How does a small helical protein grip a surface that mixes greasy side chains with loops full of polar groups? Covering hydrocarbon releases ordered water, but covering a charge or a backbone amide has a price unless it finds a new partner. That is the problem this site on an ester cyclase from Chloroflexota poses for a 70-residue minibinder.

The target: MRRGDFNKKNVDALGDFLAEDIVDHNPPPNVEPGIAGIKVMFREFFAAFPDMSVQVDDLIAEGDKVVMRVTTTGTHQGDFMGIAATGKKVSFGEIHILRIADGKMAEHWGVEDQMGMMQQLGVIPS

The starting binder: RRRRRRRENIKVLADQIIDFVENGGSNMSDDDKDRVKSEARYLKDNVDDEDSDDPQDLARLVELVWIIIV

Predicted complex (target, then binder):
Amino acid sequence: MRRGDFNKKNVDALGDFLAEDIVDHNPPPNVEPGIAGIKVMFREFFAAFPDMSVQVDDLIAEGDKVVMRVTTTGTHQGDFMGIAATGKKVSFGEIHILRIADGKMAEHWGVEDQMGMMQQLGVIPS
Amino acid sequence: RRRRRRRENIKVLADQIIDFVENGGSNMSDDDKDRVKSEARYLKDNVDDEDSDDPQDLARLVELVWIIIV
């Protein structure tokens, strides 16, 4: 039983804040484009890391673009990218750039420290 | 021109955040809801101040969306 674990994930809210024609320049593999694919990605990630938490480390903005540098933490408790639950905790950095148009997120660029995460999961050497 | 577009983005996004927190299926605590609403309202109410930092205010609103989703 996971203590302190509760579901705060509001994936359905993405439709209120993402543009219908949102463009993701760095999509994860094997997701459909647009809001539907983004929702699937978040649902799959939250299922694998039910206690996922994100700390925003930097906010930078110019014009209509916003940059967030974040640290994501969680415990690997479900299948993720073909890797069965390891029970290990992860902490990894991400950088996201969003272009805002008409009050909605219209474009996304993003990178994640996947090597660091895989090392922490013990599936590749550190 | 860019300033006017950013101010409109701030107004629209702030309203969407407030509306979601008040009427949506959020699982947020009451304290988090109050904090998010208060911050979004503050940013909206101050958007026409010539001394405001519009790019940073827009970034703060995007951060609030992130808090809602995650």
């Amino acid at each position: 039983m996971r203590r302190g674990d509760f579901n705060k994930k509001n994936v359905d809210a993405l439709g209120d804040f993402l543009a219908e024609d949102i463009v993701d320049h760095n999509p994860p593999p094997n997701v459909e484009p647009g809001i539907a694919g983004i929702k699937v990605m978040f649902r799959e990630f939250f299922a694998a890391f039910p206690d996922m938490s994100v700390q925003v480390d930097d906010l930078i903005a110019e014009g209509d673009k916003v940059v967030m540098r974040v640290t994501t933490t969680g415990t690997h408790q479900g299948d993720f990218m073909g890797i069965a639950a390891t029970g290990k905790k992860v902490s990894f950095g991400e950088i996201h750039i969003l272009r805002i148009a008409d009050g909605k997120m219209a474009e996304h660029w993003g990178v994640e420290d996947q090597m660091g995460m895989m090392q922490q999961l013990g599936v590749i050497p550190s | 021109r860019r300033r006017r577009r950013r101010r409109e983005n701030i107004k629209v996004l702030a309203d969407q955040i407030i509306d979601f927190v008040e009427n949506g299926g959020s699982n947020m605590s009451d304290d988090d809801k109050d904090r998010v609403k208060s911050e979004a309202r503050y940013l909206k109410d101050n958007v026409d101040d010539e001394d405001s930092d519009d790019p940073q205010d827009l970034a703060r609103l995007v951060e609030l969306v992130w808090i809602i989703i995650v």

All structures and binding outcomes here are computed, and none has been measured. Each step makes one or more swaps in the parent, the best design so far, and only a step that improves on the parent is carried forward.

Q: What happens to affinity for the target when Arg6Lys/Ile69Arg is introduced into the binder?

A: Predicted affinity falls. In helix 1, Lys6 rests against target Gly63 as arginine did. At the end of helix 3, Arg69 still meets target Leu14 and Phe42, but the backbone hydrogen bond to target Asn10 is gone. A charge among hydrophobic residues is the likelier culprit, though the swaps are not separated.

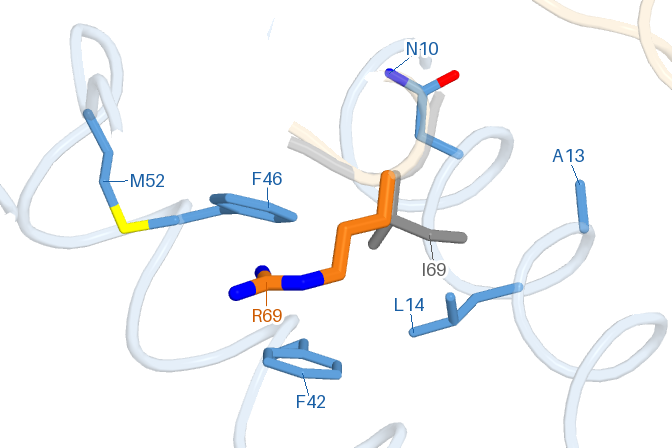
Ile69Arg, with the old side chain gray, the new one orange, and target residues including Asn10, Leu14 and Phe42 blue. Throughout, dashed lines are the polar contacts of just the one model drawn; only those that persist from model to model count as bonds in the text.

Q: True or false: Asn27Gln would cost the binder some of its binding to the target.

A: False; predicted binding is retained. This loop asparagine lies against target Lys8. The longer glutamine also reaches target Asn7 and Asn10, hydrogen bonding to the Asn7 backbone. Such polar contacts may only replace those that water already supplies, and the parent stays.

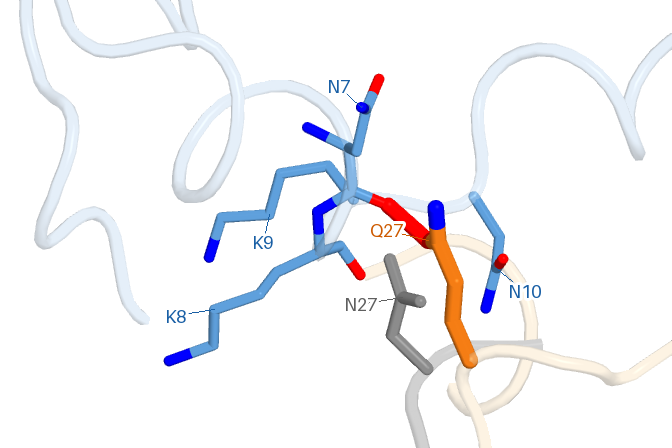
Asn27Gln beside target Asn7, Lys8 and Asn10.

Q: Is Ala59Ser likely to make the binder stickier toward the target?

A: No, it is predicted to be about as sticky as before. Serine sits in helix 3 against target Leu59 and Val66, just as alanine does. The added hydroxyl seems small enough to fit, but finds no hydrogen bond on the target.

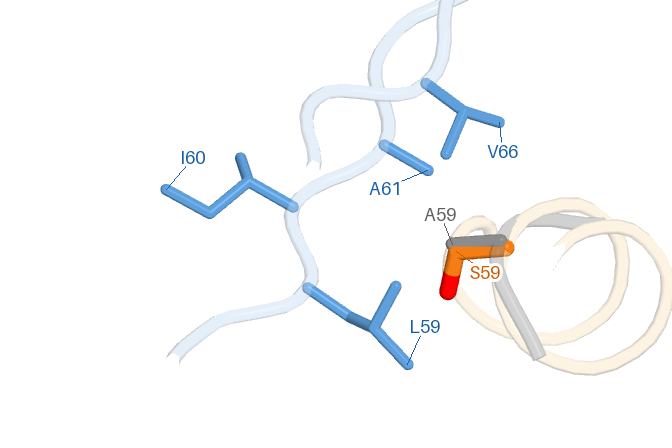
Ala59Ser with target Leu59 and Val66.

Q: What happens to affinity when Asn9Arg is introduced?

A: Computed affinity falls. From helix 1, Asn9 hydrogen bonds to the backbone of target Ile100, Asp102 and Gly103. Arginine gives up those bonds and lies against target Asp64 and Ile100, while binder Leu13 loses target Phe17. A long, positively charged side chain appears to suit this loop poorly.

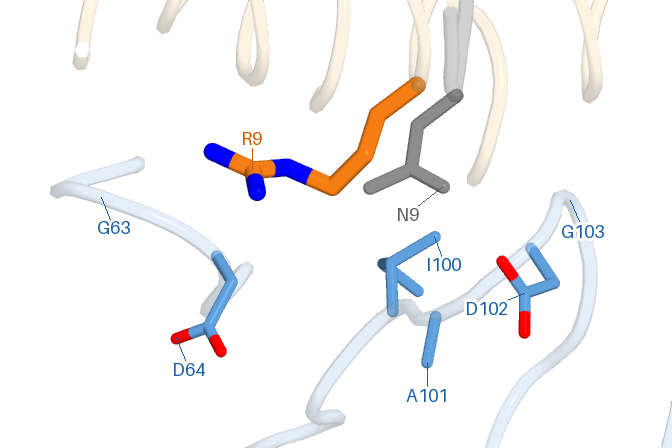
Asn9Arg near target Asp64, Ile100, Asp102 and Gly103.

Q: True or false: Val62Met would cost the binder some binding.

A: False; modelled binding is retained. Val62, in helix 3, nestles among target Val66, Met68 and Ile100. Methionine exchanges target Met68 for Met105, which binder Val65 stops touching. This looks like an even trade of hydrophobic contacts, and valine stays.

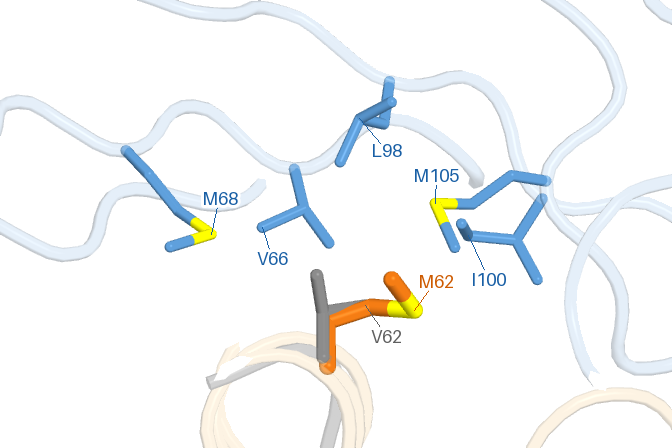
Val62Met among target Val66, Met68, Ile100 and Met105.

Q: Is Ala59Glu/Ile69Val likely to make the binder stickier?

A: No, it is predicted to be less sticky. Glu59 gains a hydrogen bond to the backbone of target Ala61 but leaves target Val66. Val69 keeps the backbone bond to target Asn10 yet no longer reaches target Phe42. Each swap gives up hydrophobic contact, so either could be responsible.

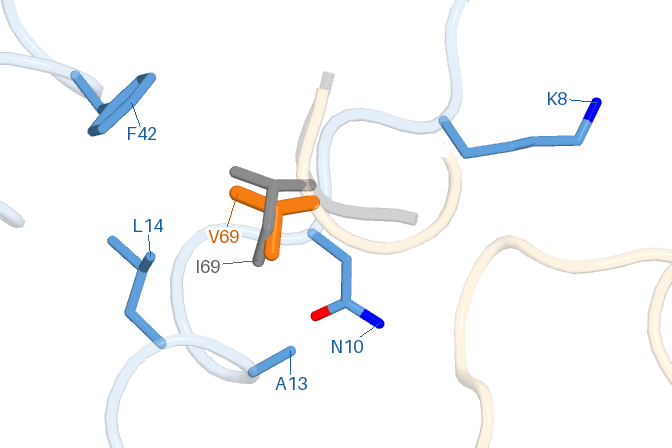
Ile69Val with target Asn10, Leu14 and Phe42.

Q: What happens to affinity with Asn9Tyr/Ser26Asn?

A: Predicted affinity holds steady. Tyr9 loses asparagine's hydrogen bonds but spreads along the target from Ile100 to Gly103. Binder loop position 26 only grazes target Asn10, before and after. Perhaps the ring's broad contact compensates, which suggests that missing hydrogen bonds were not arginine's only trouble.

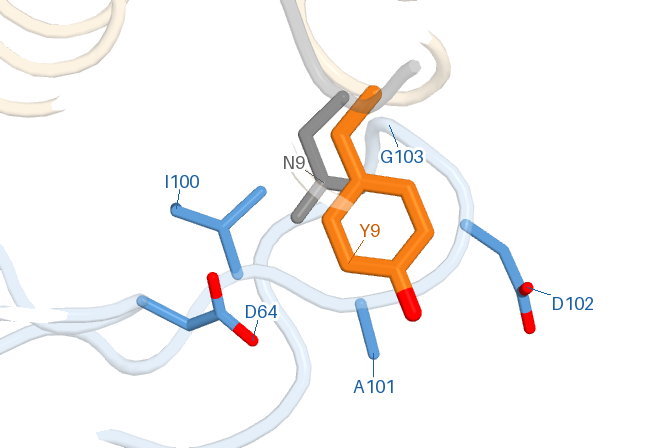
Asn9Tyr beside target Ile100, Ala101, Asp102 and Gly103.

Q: True or false: Phe20Met would weaken the binder's hold on the target.

A: False; the hold is predicted to be much the same. Both side chains reach from helix 1 to target Ala13 and Phe17. An aromatic ring is apparently dispensable here if a long, flexible hydrophobic chain covers the same ground.

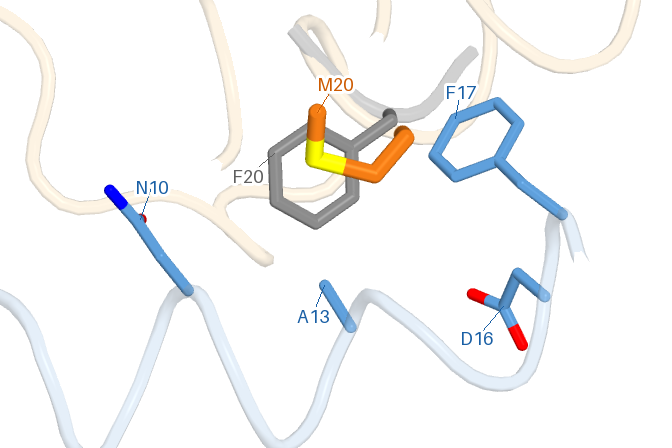
Phe20Met with target Ala13 and Phe17.

Q: Is Val62Phe likely to make the binder stickier?

A: No, it is predicted to be far less sticky. Phe62 touches target Val66, Ile100 and Met105 and leaves Met68. Binder Glu63 loses target Val56, and binder Val65 loses target Met105. Methionine had the same partners at no cost, so shape probably matters: a flexible chain can bend where a rigid ring crowds the interface.

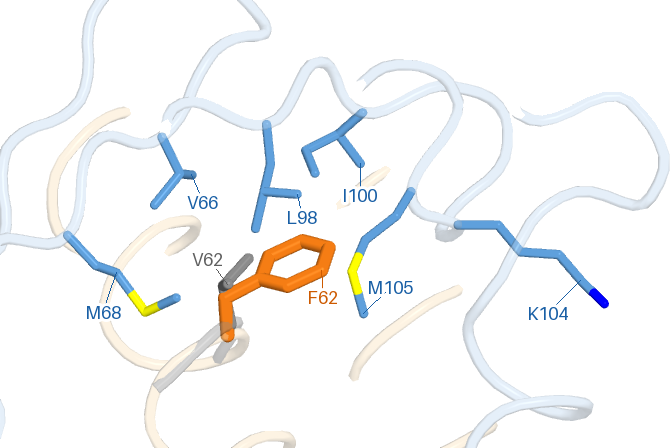
Val62Phe among target Val66, Met68, Ile100 and Met105.

Q: What happens to affinity when Asp32Glu is introduced?

A: Predicted affinity rises. Asp32, in helix 2, has no lasting contact with the target, whereas Glu32 forms a salt bridge with target Lys8. The charge is the same, so the extra methylene presumably supplies the reach. This design becomes the parent.

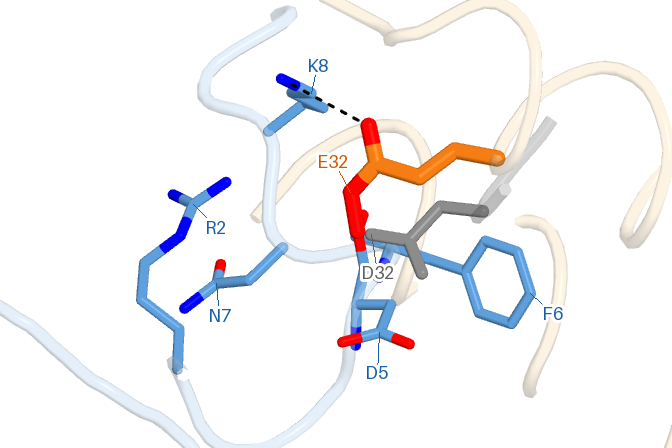
Asp32Glu near target Asn7 and Lys8.

Q: True or false: Glu50Pro/Glu63Lys would cost the binder some binding.

A: False; it gains predicted binding, and both swaps join the parent. Binder loop position 50 makes no steady contact either way, and Lys63 lies along target Val56 and Leu59 as glutamate did. Binder Arg6 picks up contact with target Gly63, but the contacts hardly explain the gain. Proline may stiffen the loop, or shedding negative charge may suit an acidic target.

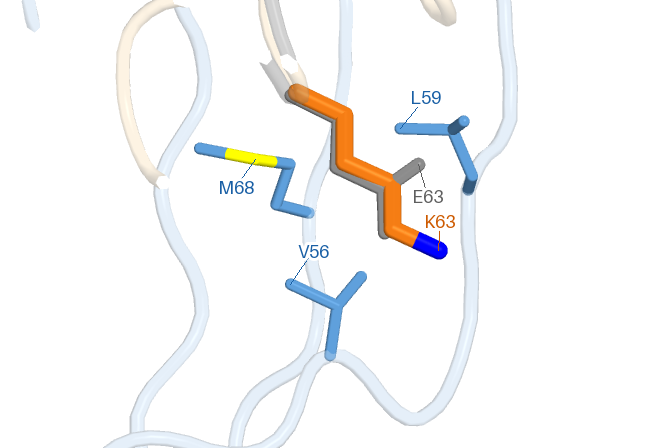
Glu63Lys with target Val56, Leu59 and Met68.

Q: Is Phe20Leu/Val65Leu likely to make the binder stickier?

A: No, the modelled binder is far less sticky. Leu20 keeps target Phe17 but loses Ala13, while Leu65, in helix 3, retains target Phe17 and Met105. The whole binder shifts, and its Val12, Leu13 and Ile17 part from target Asp102, Gly103 and Phe17 respectively. Reshaping the cluster around Phe17 may dislodge helix 1, though neither swap can be blamed alone.

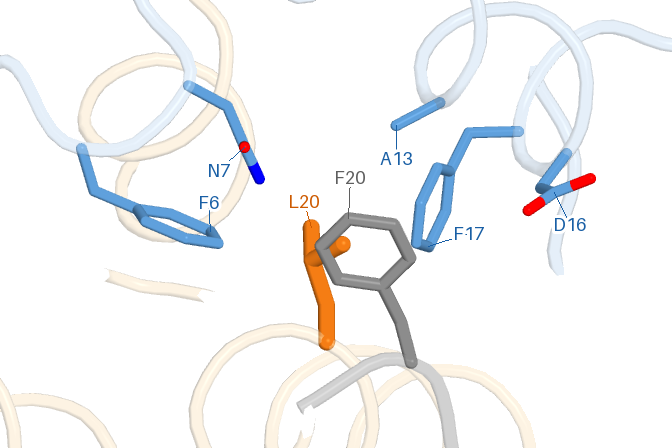
Phe20Leu beside target Ala13, Asp16 and Phe17.

Q: What happens to affinity when Leu13Phe is introduced?

A: Computed affinity falls. Leu13, in helix 1, spans target Phe17 and Gly103. Phenylalanine keeps Gly103 but exchanges Phe17 for target Ile100. The larger ring probably fits less well among the side chains gathered around Phe17.

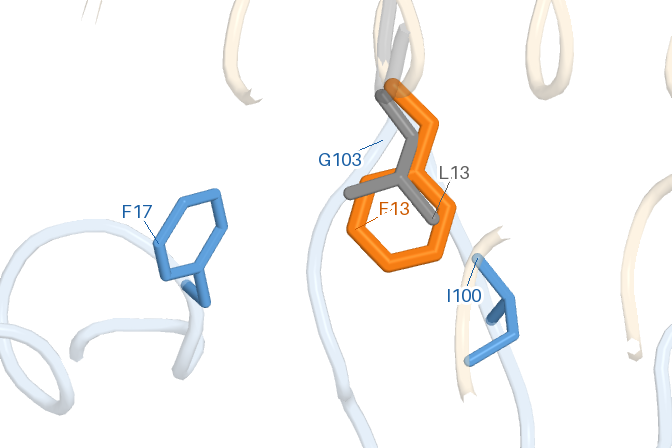
Leu13Phe with target Phe17, Ile100 and Gly103.

Q: True or false: Leu58Ala/Arg60Tyr would cost the binder some binding.

A: True, predicted binding is lost. In helix 3 of the parent, Leu58 meets target Asp64 and Ile100, whereas alanine merely brushes target Val66. Tyr60 settles against target Leu59, which arginine scarcely reached. Binder Asn9 also loses its bond to target Ile100, and binder Phe20 leaves target Phe17. The tyrosine contact may be too little to repay these losses, but the swaps are only tested together.

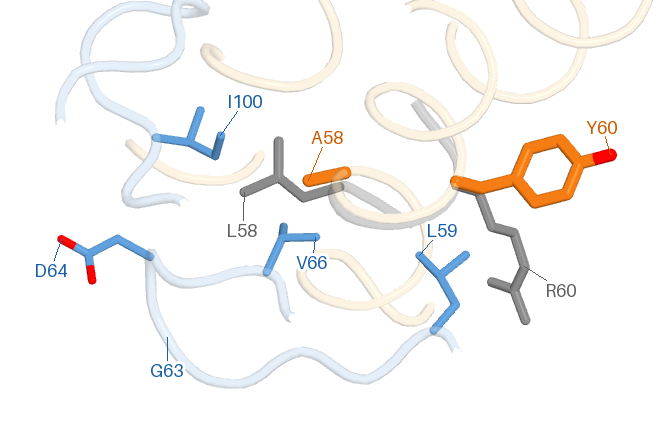
Leu58Ala/Arg60Tyr with target Leu59, Asp64, Val66 and Ile100.

Q: Is Asn9Asp/Trp66Leu likely to make the binder stickier?

A: Yes, it is predicted to be stickier, and both swaps enter the parent. Asp9 keeps hydrogen bonds to the backbone of target Asp102 and Gly103, loses the bond to Ile100, and sits near the like charge of Asp102. In helix 3, Leu66 keeps target Met68 but gives up Phe42. These contacts do not explain a gain. Leucine might relieve crowding, but neither swap can be credited alone.

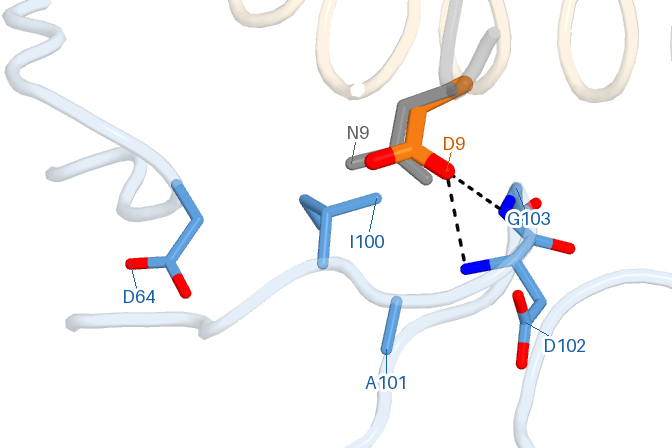
Asn9Asp beside target Ile100, Asp102 and Gly103.

Q: What happens to affinity with Leu13Phe/Pro55Ala?

A: Modelled affinity falls. Ala55, early in helix 3, touches target Ala61 as proline did. This time Phe13 keeps target Phe17 and Gly103 and adds Ile100, Lys104 and Met105, but binder Phe20 loses Phe17. Since Leu13Phe also hurts alone, it is the main suspect: a residue can gain contacts at a neighbor's expense.

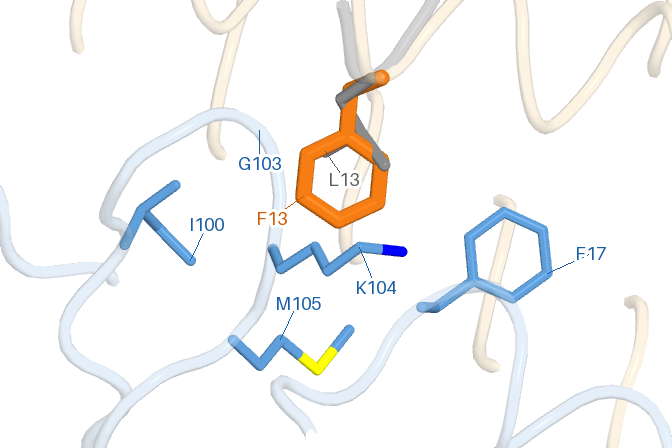
Leu13Phe among target Phe17, Ile100, Lys104 and Met105.

Q: True or false: Arg6Leu would cost the binder some binding.

A: False; computed binding is retained. In the parent, Arg6 hydrogen bonds to the backbone of target Gly63. Leucine instead leans on target Gly63 and Asp64, and binder Pro55 gains target Glu62. That hydrogen bond seems replaceable, but with no gain, arginine stays.

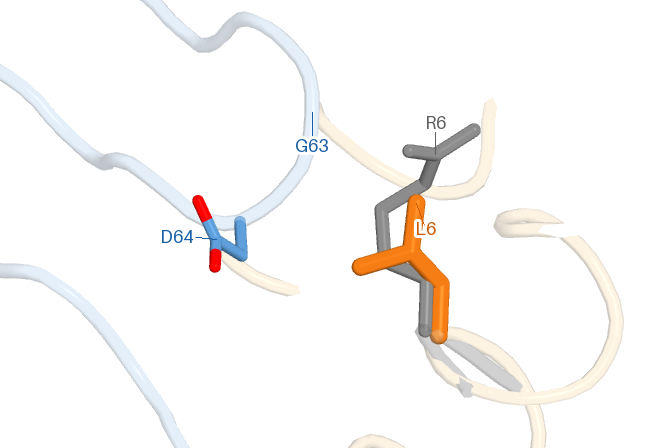
Arg6Leu beside target Gly63 and Asp64.

Q: Is Leu13Phe/Gln16His likely to make the binder stickier?

A: No, it is expected to be less sticky. His16, in helix 1, keeps glutamine's contact with target Phe17, adds Lys104 and hydrogen bonds to the Gly103 backbone. However, Phe13 trades target Phe17 for Ile100, binder Asp9 loses packing against target Ile100 and Gly103, and binder Leu66 leaves target Met68. Whatever histidine contributes, it does not appear to offset the phenylalanine.

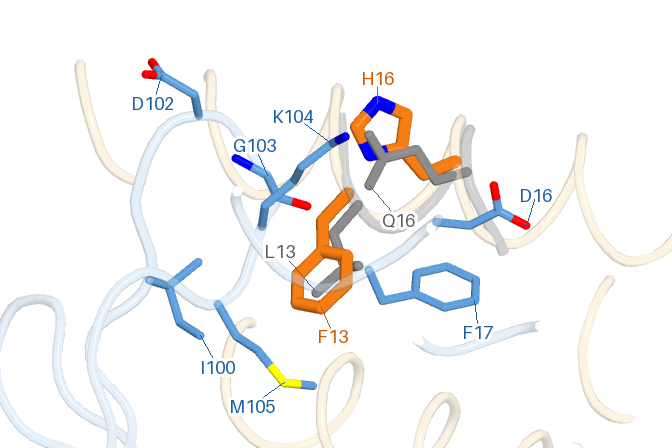
Leu13Phe/Gln16His with target Phe17, Ile100, Gly103 and Lys104.

The best design overall carries Asn9Asp/Asp32Glu/Glu50Pro/Glu63Lys/Trp66Leu. It is predicted to bind far better than the starting binder, and its interface is modelled with confidence.

Its sequence: RRRRRRREDIKVLADQIIDFVENGGSNMSDDEKDRVKSEARYLKDNVDDPDSDDPQDLARLVKLVLIIIV

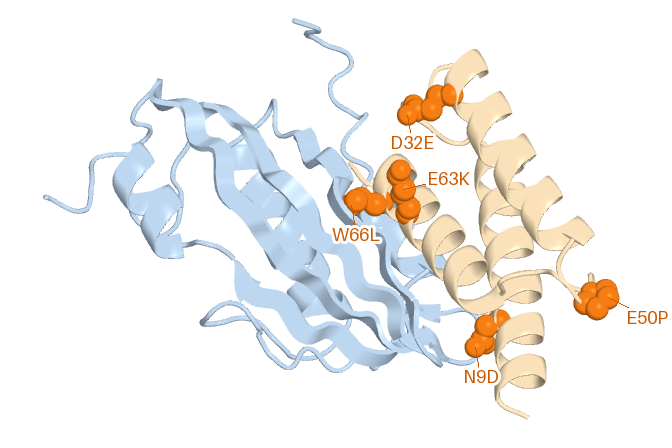
The final complex, with the target pale blue, the binder pale orange, and side chains that differ from the start as orange spheres.

So what does this target want from a binder? The predictions favor a hydrophobic face with closely matched shapes. Binder Leu13, Ile17, Phe20, Val65 and Ile68 gather around target Phe17, with leucine preferred to phenylalanine at 13 and methionine acceptable at 20. Along helix 3, the favored binder has leucine at 58, a small residue at 59 and valine or methionine at 62, together covering target Leu59, Val66 and Ile100. Binder Ile69 reaches target Leu14 and Phe42.

Around that face, the predictions favor a glutamate at binder position 32, long enough to pair with target Lys8, which is the only gain traced to a single swap. A short polar residue at binder position 9 can bond to the backbone of target Asp102 and Gly103, although tyrosine appears tolerable. Asp9 with Leu66, and Pro50 with Lys63, are supported only as pairs.

In the binder, the predictions argue against phenylalanine at 13 or 62, arginine at 9, and leucines at 20 and 65 together. Less directly, they also warn against trimming Leu58 and against shortening or charging Ile69. Extra contacts alone are a poor guide to predicted affinity here, so judge each swap also by what its neighbors lose.